Nanobody design against a cytochrome c domain-containing protein

The target is a cytochrome c domain-containing protein from Boreoeutheria. Its site is a mostly helical surface that mixes hydrophobic and charged side chains. All structures and binding outcomes here are predictions from modelled interfaces, not measurements.

Target sequence: MKLPGALLLLGAALLLTSGGDCGICPAIKEEVGLLVGPSVPDYLMFVEKYKKDNATLENAKNLKTCVDNKLTEEDKENVLSLLARIDANKYC

Starting nanobody: QVQLQESGGGLVQAGGSLRLSCAASGRTISSYIMGWYRQAPGKERELVATIYSSGLTDYADSVRGRFTIARDNAKNTVYLQMNSLNPEDTAVYYCNAKKMDEESLRVYDYWGQGTQVTVSS

Folding the sequences together gives this model.
């Protein structure tokens, strides 16, 4: 499916751009949870913690809107299940 | 431990305007994300407007172009200017402050007591 694949690519890109060593795995878990969660302000507050410029925040808002419009509740549950499986991996 | 107090609600005729104020105390609001929510009878509380610490604003589609959120850090106050009001805007309006704990990454919400806005036709 295009949508789950796009979300996985986004997760990987956010990992790379956020300095994704093992010491920040909890931050990535929180980011993904907020991205698929019900609150735009909660997600953008997380993004703002790392980058406060308006262009980054507007892009994050557009991404959150896309996720909310395109992903079903089942899709969001599947994303969180995938994250839990990765988190159980010895890499982190 | 920010405390929030809303004011400026009341009865207004359709097409009219109101300005809501949210005075904060206990903490400065400059690092918080501030927002306005509303709850009409029998409905769930809904997000109306948000202002981020960067200054970016966002609005629910139902109020975009009619409502404006603004922050005055010097007065530690957030405002909601509401123009072109219609009866569907009738609700209790709540001020909200959000802050993320730096260590746990948990989001904390702080709420005011609410102010009633009633728009008559």
């Amino acid at each position: 499916m295009k949508l789950p694949g796009a979300l996985l690519l986004l997760g990987a890109a956010l990992l790379l751009t956020s300095g994704g060593d093992c010491g920040i795995c909890p931050a990535i878990k929180e980011e993904v949870g907020l991205l698929v969660g019900p609150s735009v302000p909660d997600y953008l507050m997380f993004v703002e913690k790392y980058k406060k410029d308006n262009a980054t925040l507007e892009n994050a808002k557009n991404l959150k809107t896309c996720v909310d419009n395109k992903l079903t509740e089942e899709d969001k549950e599947n994303v969180l299940s995938l994250l839990a499986r990765i988190d159980a991996n010895k890499y982190c | 431990q920010v405390q929030l107090q809303e004011s400026g609600g009341g009865l207004v005729q359709a097409g009219g305007s109101l300005r809501l104020s949210c005075a904060a105390s206990g903490r400065t609001i400059s690092s918080y994300i501030m927002g306005w929510y509303r709850q009409a009878p029998g409905k769930e509380r809904e997000l109306v407007a948000t202002i981020y610490s960067s200054g970016l604003t966002d609005y629910a589609d139902s109020v975009r172009g009619r409502f404006t959120i603004a922050r005055d850090n010097a007065k530690n106050t957030v405002y909601l200017q509401m123009n072109s009001l219609n009866p569907e805007d009738t609700a209790v309006y709540y001020c909200n402050a959000k802050k993320m704990d730096e260590e746990s990454l948990r989001v904390y919400d702080y709420w005011g007591q609410g102010t009633q806005v009633t728009v008559s036709s």

Numbering runs sequentially along each chain rather than by an antibody scheme, and every change is in the binder. At the start, the binder's CDR1 touches target Met45, while CDR2 lies along target Pro41, Leu44, Glu48, Asn54, Leu57 and Lys61. CDR3 covers target Ala27, Glu30, Pro41, Asp42, Met45, Phe46 and Lys49. This design is the first running best.

The mutant Ile33Thr/Asp58Pro/Leu105Gly has lower predicted affinity than the start. It cannot be placed reliably, so only the old contacts are known: Ile33 against target Met45, Asp58 in a salt bridge with target Lys61, and Leu105 against target Ala27, Glu30 and Lys49. Losing either the hydrophobic bulk or the charge could be responsible.

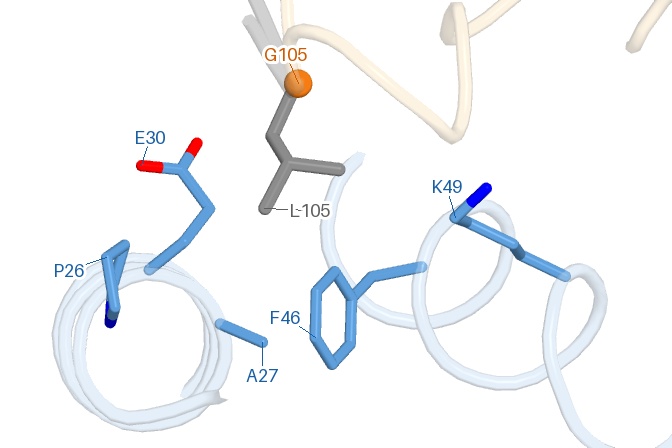
Leu105Gly, laid onto the earlier pose near target Ala27, Glu30 and Lys49, with the old side chain gray, the new one orange and target residues blue. Only one of the repeated predictions is pictured each time, with dashes for its possible hydrogen bonds; the discussion ignores those that don't recur across predictions.

Lys99Arg leaves computed binding about where it was. Both side chains only graze target Met45, so this exchange of one positive residue for another probably has little to act on.

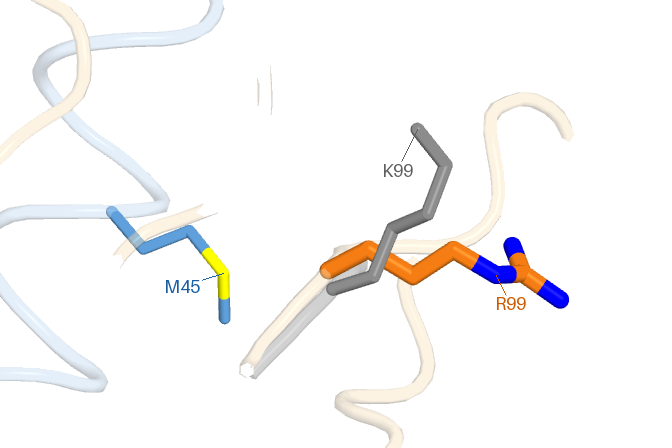
Lys99Arg beside target Met45.

With Lys98Ile, computed binding goes down sharply. The lysine lies against target Pro41 and Met45 and forms a salt bridge with target Asp42, whereas the mutant has no dependable pose. Isoleucine is hydrophobic but shorter and uncharged, which suggests that packing alone is not enough here.

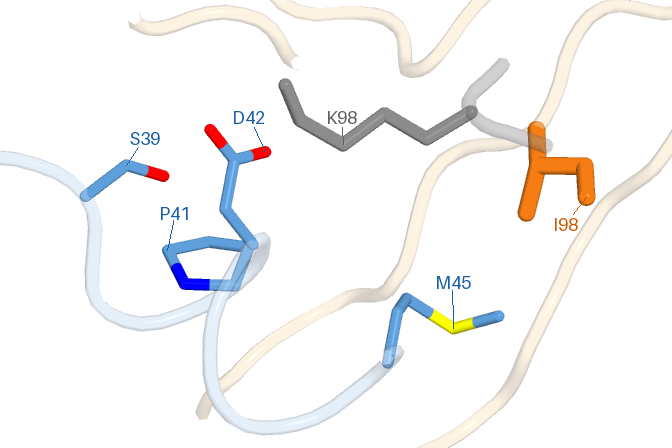
Lys98Ile with target Pro41, Asp42 and Met45.

Leu105Phe/Val107Phe underperforms in silico, and its placement is uncertain. In the running best, Leu105 meets target Ala27, Glu30 and Lys49, and Val107 sits against target Asp42 and Met45. The added rings may crowd CDR3, though this mutant cannot show which matters.

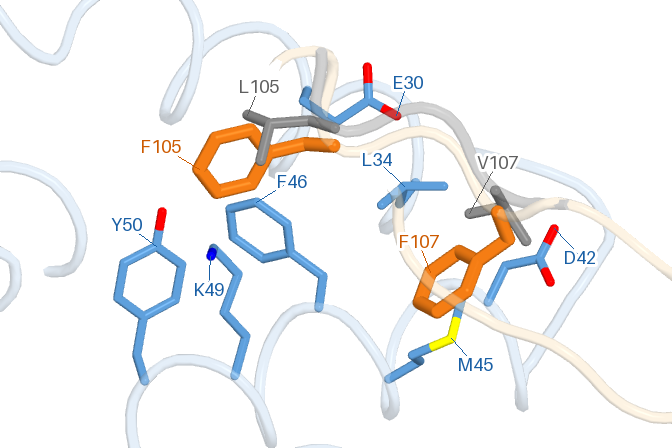
Leu105Phe/Val107Phe, laid onto the earlier pose near target Glu30, Asp42, Met45 and Phe46.

Ser53Ala/Leu105Ala is expected to be a weaker binder. It removes the hydroxyl that hydrogen-bonds to target Glu48 and trims the side chain that reaches target Ala27, Glu30 and Lys49. No reliable pose emerges, and either loss could contribute.

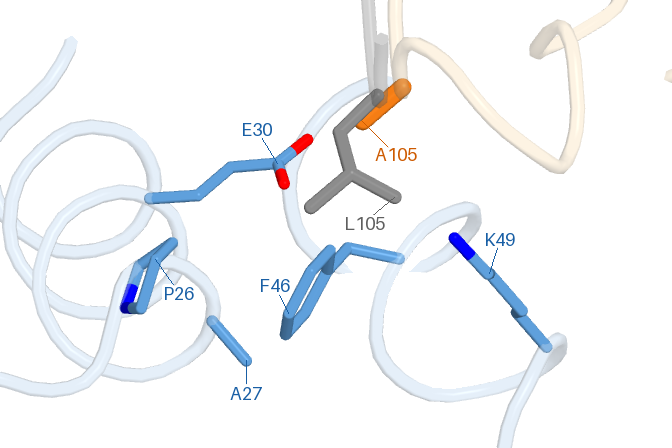
Leu105Ala with target Ala27, Glu30 and Lys49.

For Tyr52Leu/Lys99Leu/Glu102Tyr, the predicted effect is strongly negative, and the binding mode is unresolved. Of the residues replaced, Tyr52 has the most substantial role, resting on target Pro41 and Leu44. Lys99 and Glu102 merely brush target Met45 and Lys49, respectively, but their replacements may still share the blame.

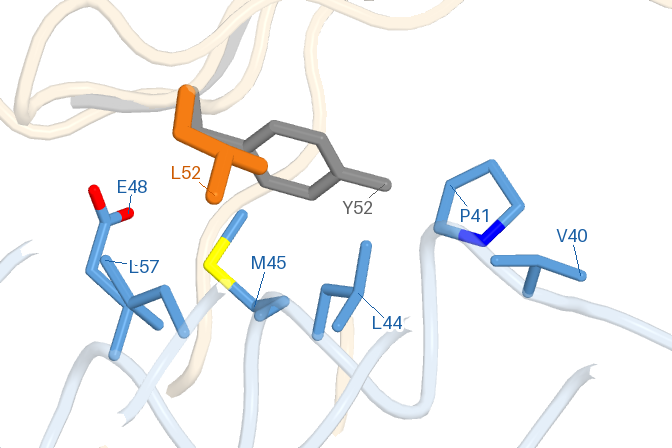
Tyr52Leu with target Pro41, Leu44 and Glu48.

Predicted affinity is much lower for Ile33Val/Thr50Ile/Tyr52Asn. All three original residues lie on the hydrophobic patch formed by target Pro41, Leu44 and Met45. A polar asparagine may suit that patch poorly, but without a trustworthy pose or separate tests the cause stays open.

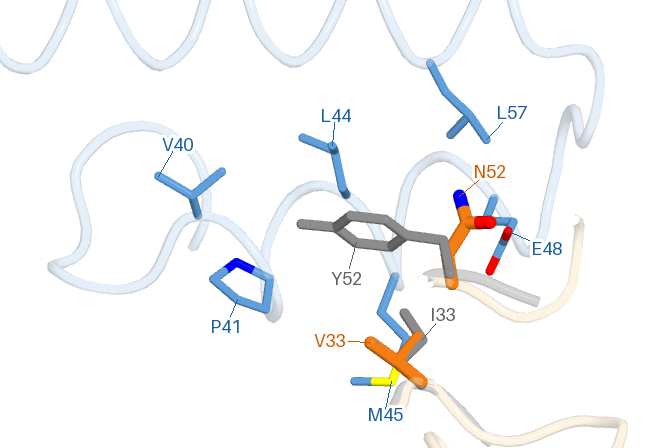
Tyr52Asn and Ile33Val, laid onto the earlier pose near target Pro41, Leu44 and Met45.

Leu105Ile performs about the same in silico. Isoleucine keeps the contact with target Glu30 and trades target Ala27 and Lys49 for Leu34 and Phe46. Binder Asp101 and Ser104 also gain backbone hydrogen bonds to target Lys49. The loop seems to have an equally good alternative fit, and the starting design remains the running best.

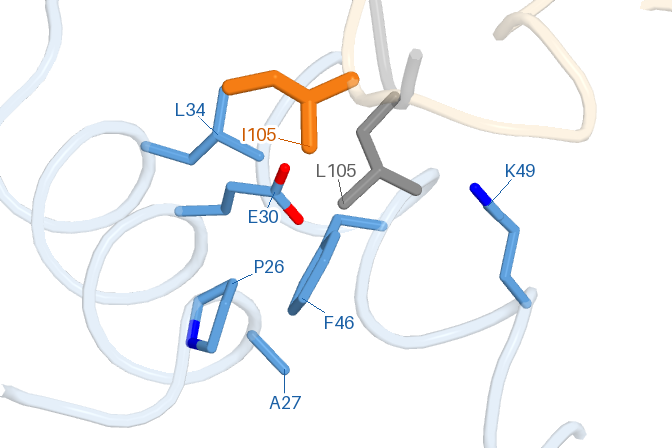
Leu105Ile with target Glu30, Leu34, Phe46 and Lys49.

Ile33Val on its own outperforms the start in silico and becomes the running best. Valine still touches target Met45, while binder Ser54 loses its hydrogen bond to target Asn54. These contacts do not explain the gain. The result does suggest that valine was not the problem in the earlier triple mutant.

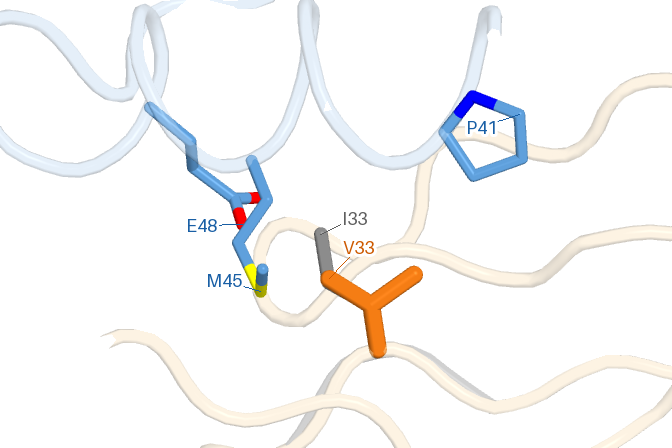
Ile33Val with target Pro41, Met45 and Glu48.

Lys98Arg/Val107Phe is expected to be a far weaker binder than the running best. Arginine retains the salt bridge to target Asp42 and the contact with Met45 but leaves Pro41, and phenylalanine additionally reaches target Leu34. The pose shifts, taking binder Thr50 off target Pro41 and binder Leu105 off target Ala27 and Lys49. Val107Phe has now appeared in two unfavorable mutants, so its bulk is a plausible cause.

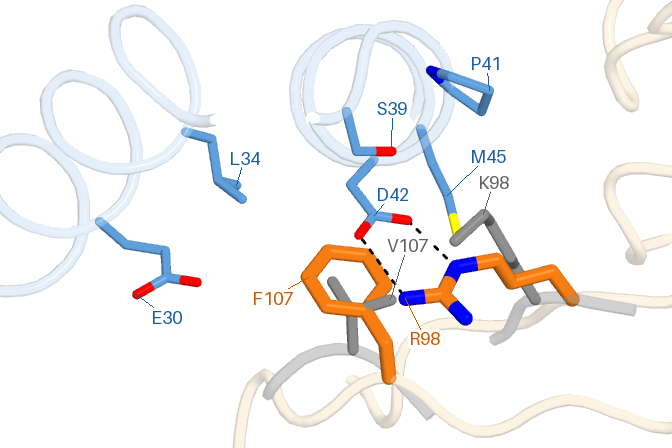
Lys98Arg/Val107Phe with target Leu34, Pro41, Asp42 and Met45.

Leu105Phe alone makes no clear difference to predicted affinity and is not kept. The ring preserves leucine's contacts and adds target Phe46, and binder Asp109 no longer sits close to the like-charged target Asp42. Since phenylalanine is tolerated here, Val107Phe looks the likelier liability in their earlier pairing.

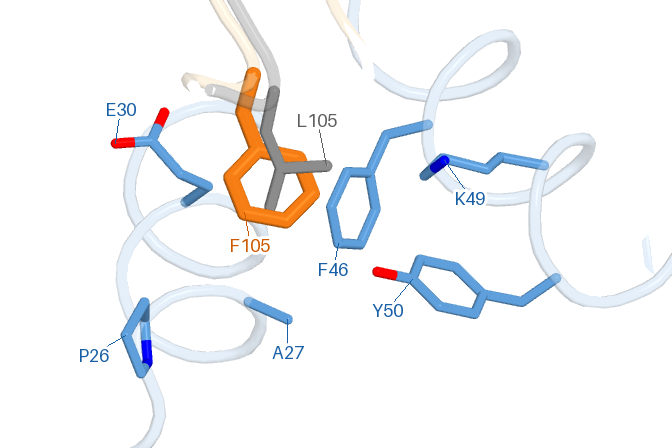
Leu105Phe with target Ala27, Glu30, Phe46 and Lys49.

Computed binding goes up with Tyr52Val/Ser53Gln/Leu105Phe, which becomes the running best. Val52 keeps target Leu44 and exchanges Pro41 for Glu48. Gln53 retains the backbone hydrogen bond to target Glu48 and lies against that residue, giving up serine's side-chain bonds to target Glu48 and Lys52. Phe105 gains target Phe46 and loses Lys49.

Elsewhere, a backbone hydrogen bond from binder Thr57 to target Lys61 replaces the salt bridge from binder Asp58, and binder Asp109 again sits clear of target Asp42. Because Leu105Phe was neutral alone, the CDR2 changes probably contribute, separately or in concert with it.

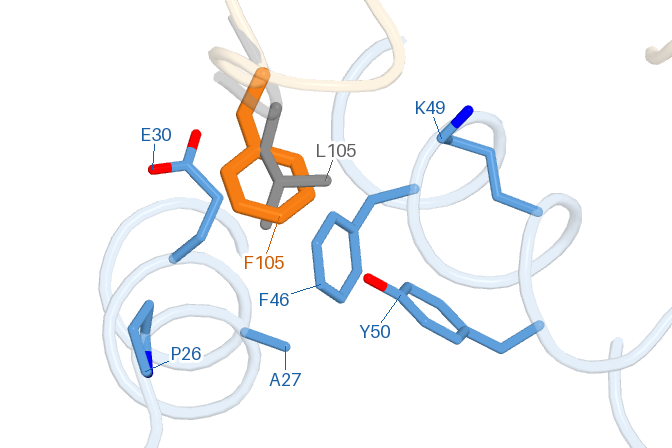
Leu105Phe with target Ala27, Glu30 and Phe46.

The predicted effect of Val52Arg is strongly negative. Arginine keeps valine's contacts and adds a salt bridge to target Glu48, and binder Asp58 pairs with target Lys61 again. However, binder Gln53 and Ser54 lose their backbone hydrogen bonds to target Glu48, and binder Asp109 returns near target Asp42. The likely lesson is that a new ion pair can cost more than it brings when it displaces backbone bonding.

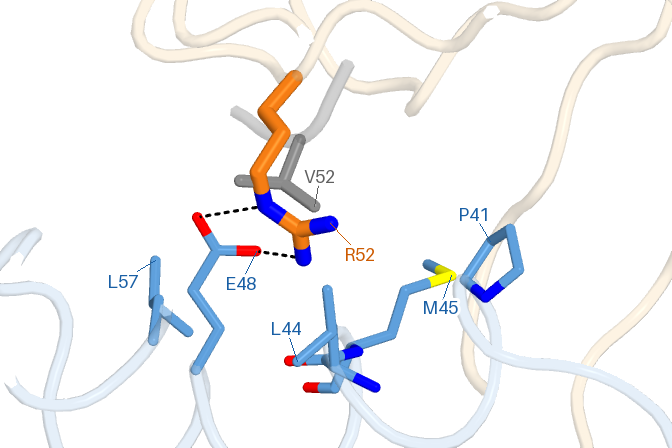
Val52Arg with target Leu44, Met45 and Glu48.

Lys98Asn underperforms by a wide margin in silico and yields no credible pose. Asparagine lacks both the charge that pairs with target Asp42 and the long chain that lies over target Pro41 and Met45. Together with the isoleucine result, this points to a need for length and positive charge.

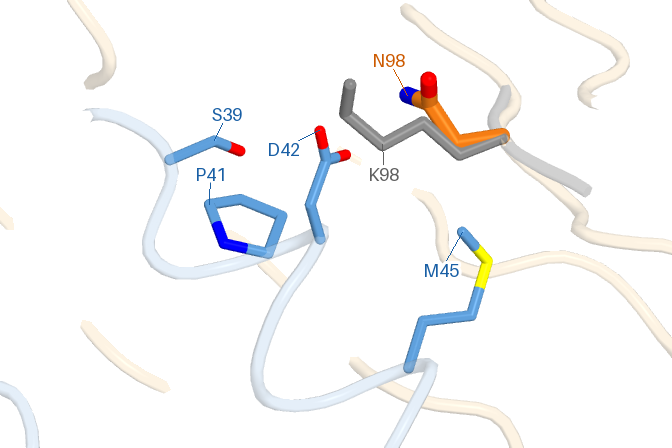
Lys98Asn, laid onto the earlier pose near target Pro41, Asp42 and Met45.

With Leu56Ser, predicted affinity is far lower. In the running best, the leucine rests against target Leu57 and Glu58, while the serine mutant cannot be positioned with confidence. A small polar side chain presumably leaves this part of the helix uncovered.

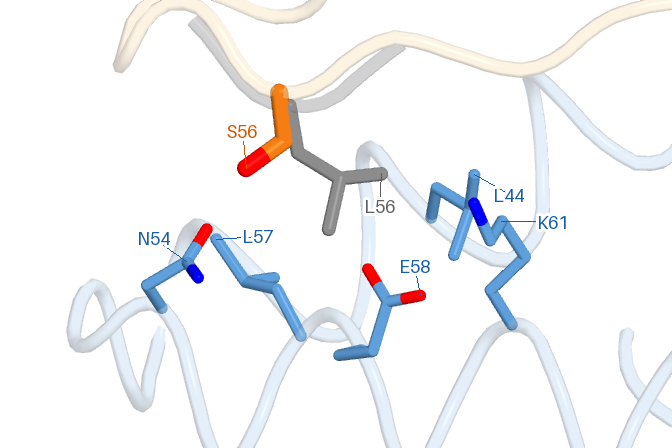
Leu56Ser, laid onto the earlier pose near target Leu57, Glu58 and Lys61.

Lys98Arg/Phe105Trp is roughly neutral for computed binding and is not carried forward. Arginine again holds target Asp42 and Met45 without Pro41. Tryptophan extends phenylalanine's footprint to target Pro26, and binder Leu56 picks up target Lys61. Unless the two changes offset each other, both are tolerated, which casts further suspicion on Val107Phe.

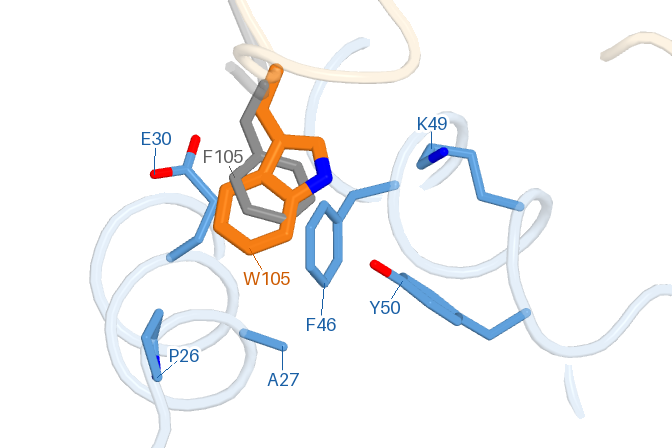
Phe105Trp with target Pro26, Ala27, Glu30 and Phe46.

Thr50Ala has little predicted effect, so threonine stays. Alanine still touches target Pro41, and binder Asp58 gains a contact with target Val40. The threonine hydroxyl appears dispensable.

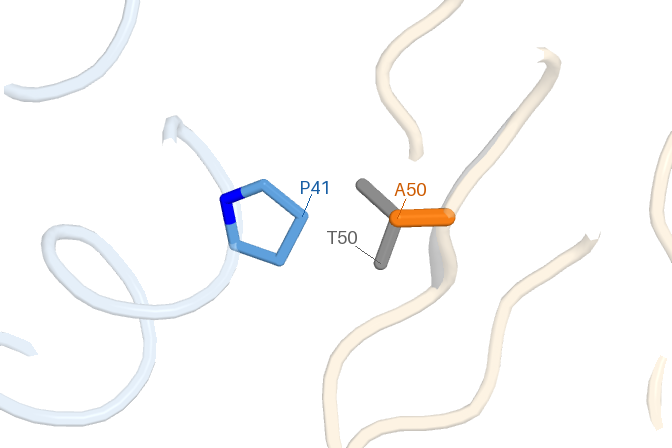
Thr50Ala beside target Pro41.

Ser54Ile/Leu56Tyr is expected to be a stronger binder and becomes the running best. Ile54 gives up serine's side-chain hydrogen bond to target Glu48 but keeps the backbone one, and it nestles against target Glu48, Lys52, Asp53, Asn54 and Leu57. Tyr56 retains target Leu57 and Glu58, adds Leu44 and Lys61, and hydrogen-bonds to Glu58.

The salt bridge from binder Asp58 to target Lys61 returns in place of binder Thr57's backbone bond, and binder Val52 leaves target Leu44. Broader coverage by CDR2 probably explains the gain, although neither change is tested alone.

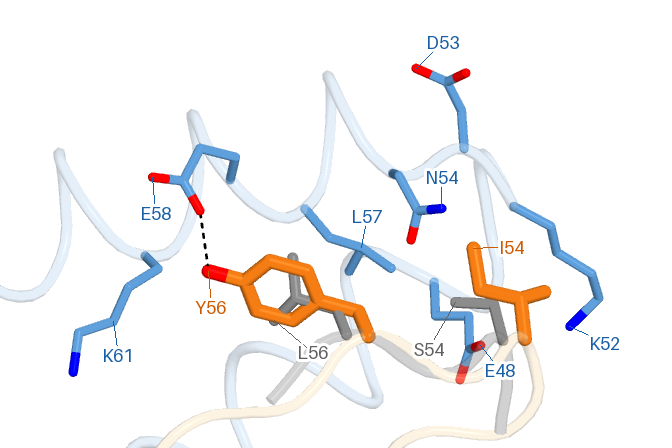
Ser54Ile/Leu56Tyr with target Glu48, Lys52, Asn54, Leu57, Glu58 and Lys61.

The best design overall is therefore Ile33Val/Tyr52Val/Ser53Gln/Ser54Ile/Leu56Tyr/Leu105Phe. Its predicted affinity is much higher than that of the start, and its interface is modelled with confidence.

Final nanobody: QVQLQESGGGLVQAGGSLRLSCAASGRTISSYVMGWYRQAPGKERELVATIVQIGYTDYADSVRGRFTIARDNAKNTVYLQMNSLNPEDTAVYYCNAKKMDEESFRVYDYWGQGTQVTVSS

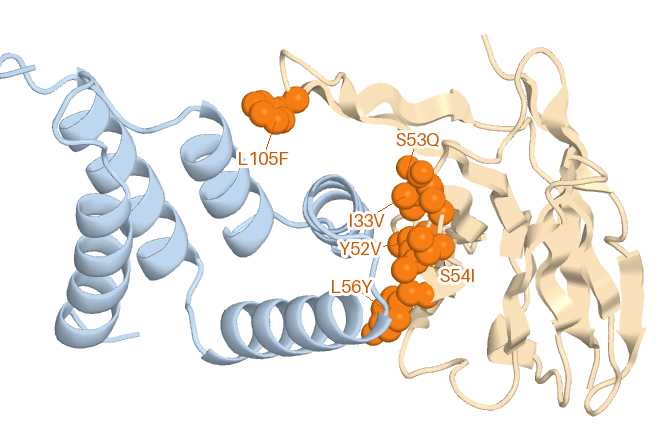
The whole final complex, with the target pale blue, the binder pale orange and the side chains that differ from the start as orange spheres.

Against this target, the predictions favor a long, positive side chain at binder position 98, paired with target Asp42 and lying over Met45. Lysine serves, and arginine appears acceptable. In CDR2, they favor backbone hydrogen bonds from positions 53 and 54 to target Glu48, and a sizeable hydrophobic or aromatic residue at 56 against target Leu57. The best combination found is Val52, Gln53, Ile54 and Tyr56, with binder Asp58 facing target Lys61.

Around target Pro41 and Met45, modest side chains fare well in the models: valine at binder positions 33 and 107, and threonine or alanine at 50. Binder Met100, never varied, covers target Met45 and Phe46. Position 105 accepts a range of large hydrophobic residues, with no clear winner.

The predictions argue most firmly against isoleucine or asparagine at binder position 98, serine at 56 and arginine at 52. Phenylalanine at 107 and glycine or alanine at 105 also look unfavorable, though that evidence comes only from combined changes.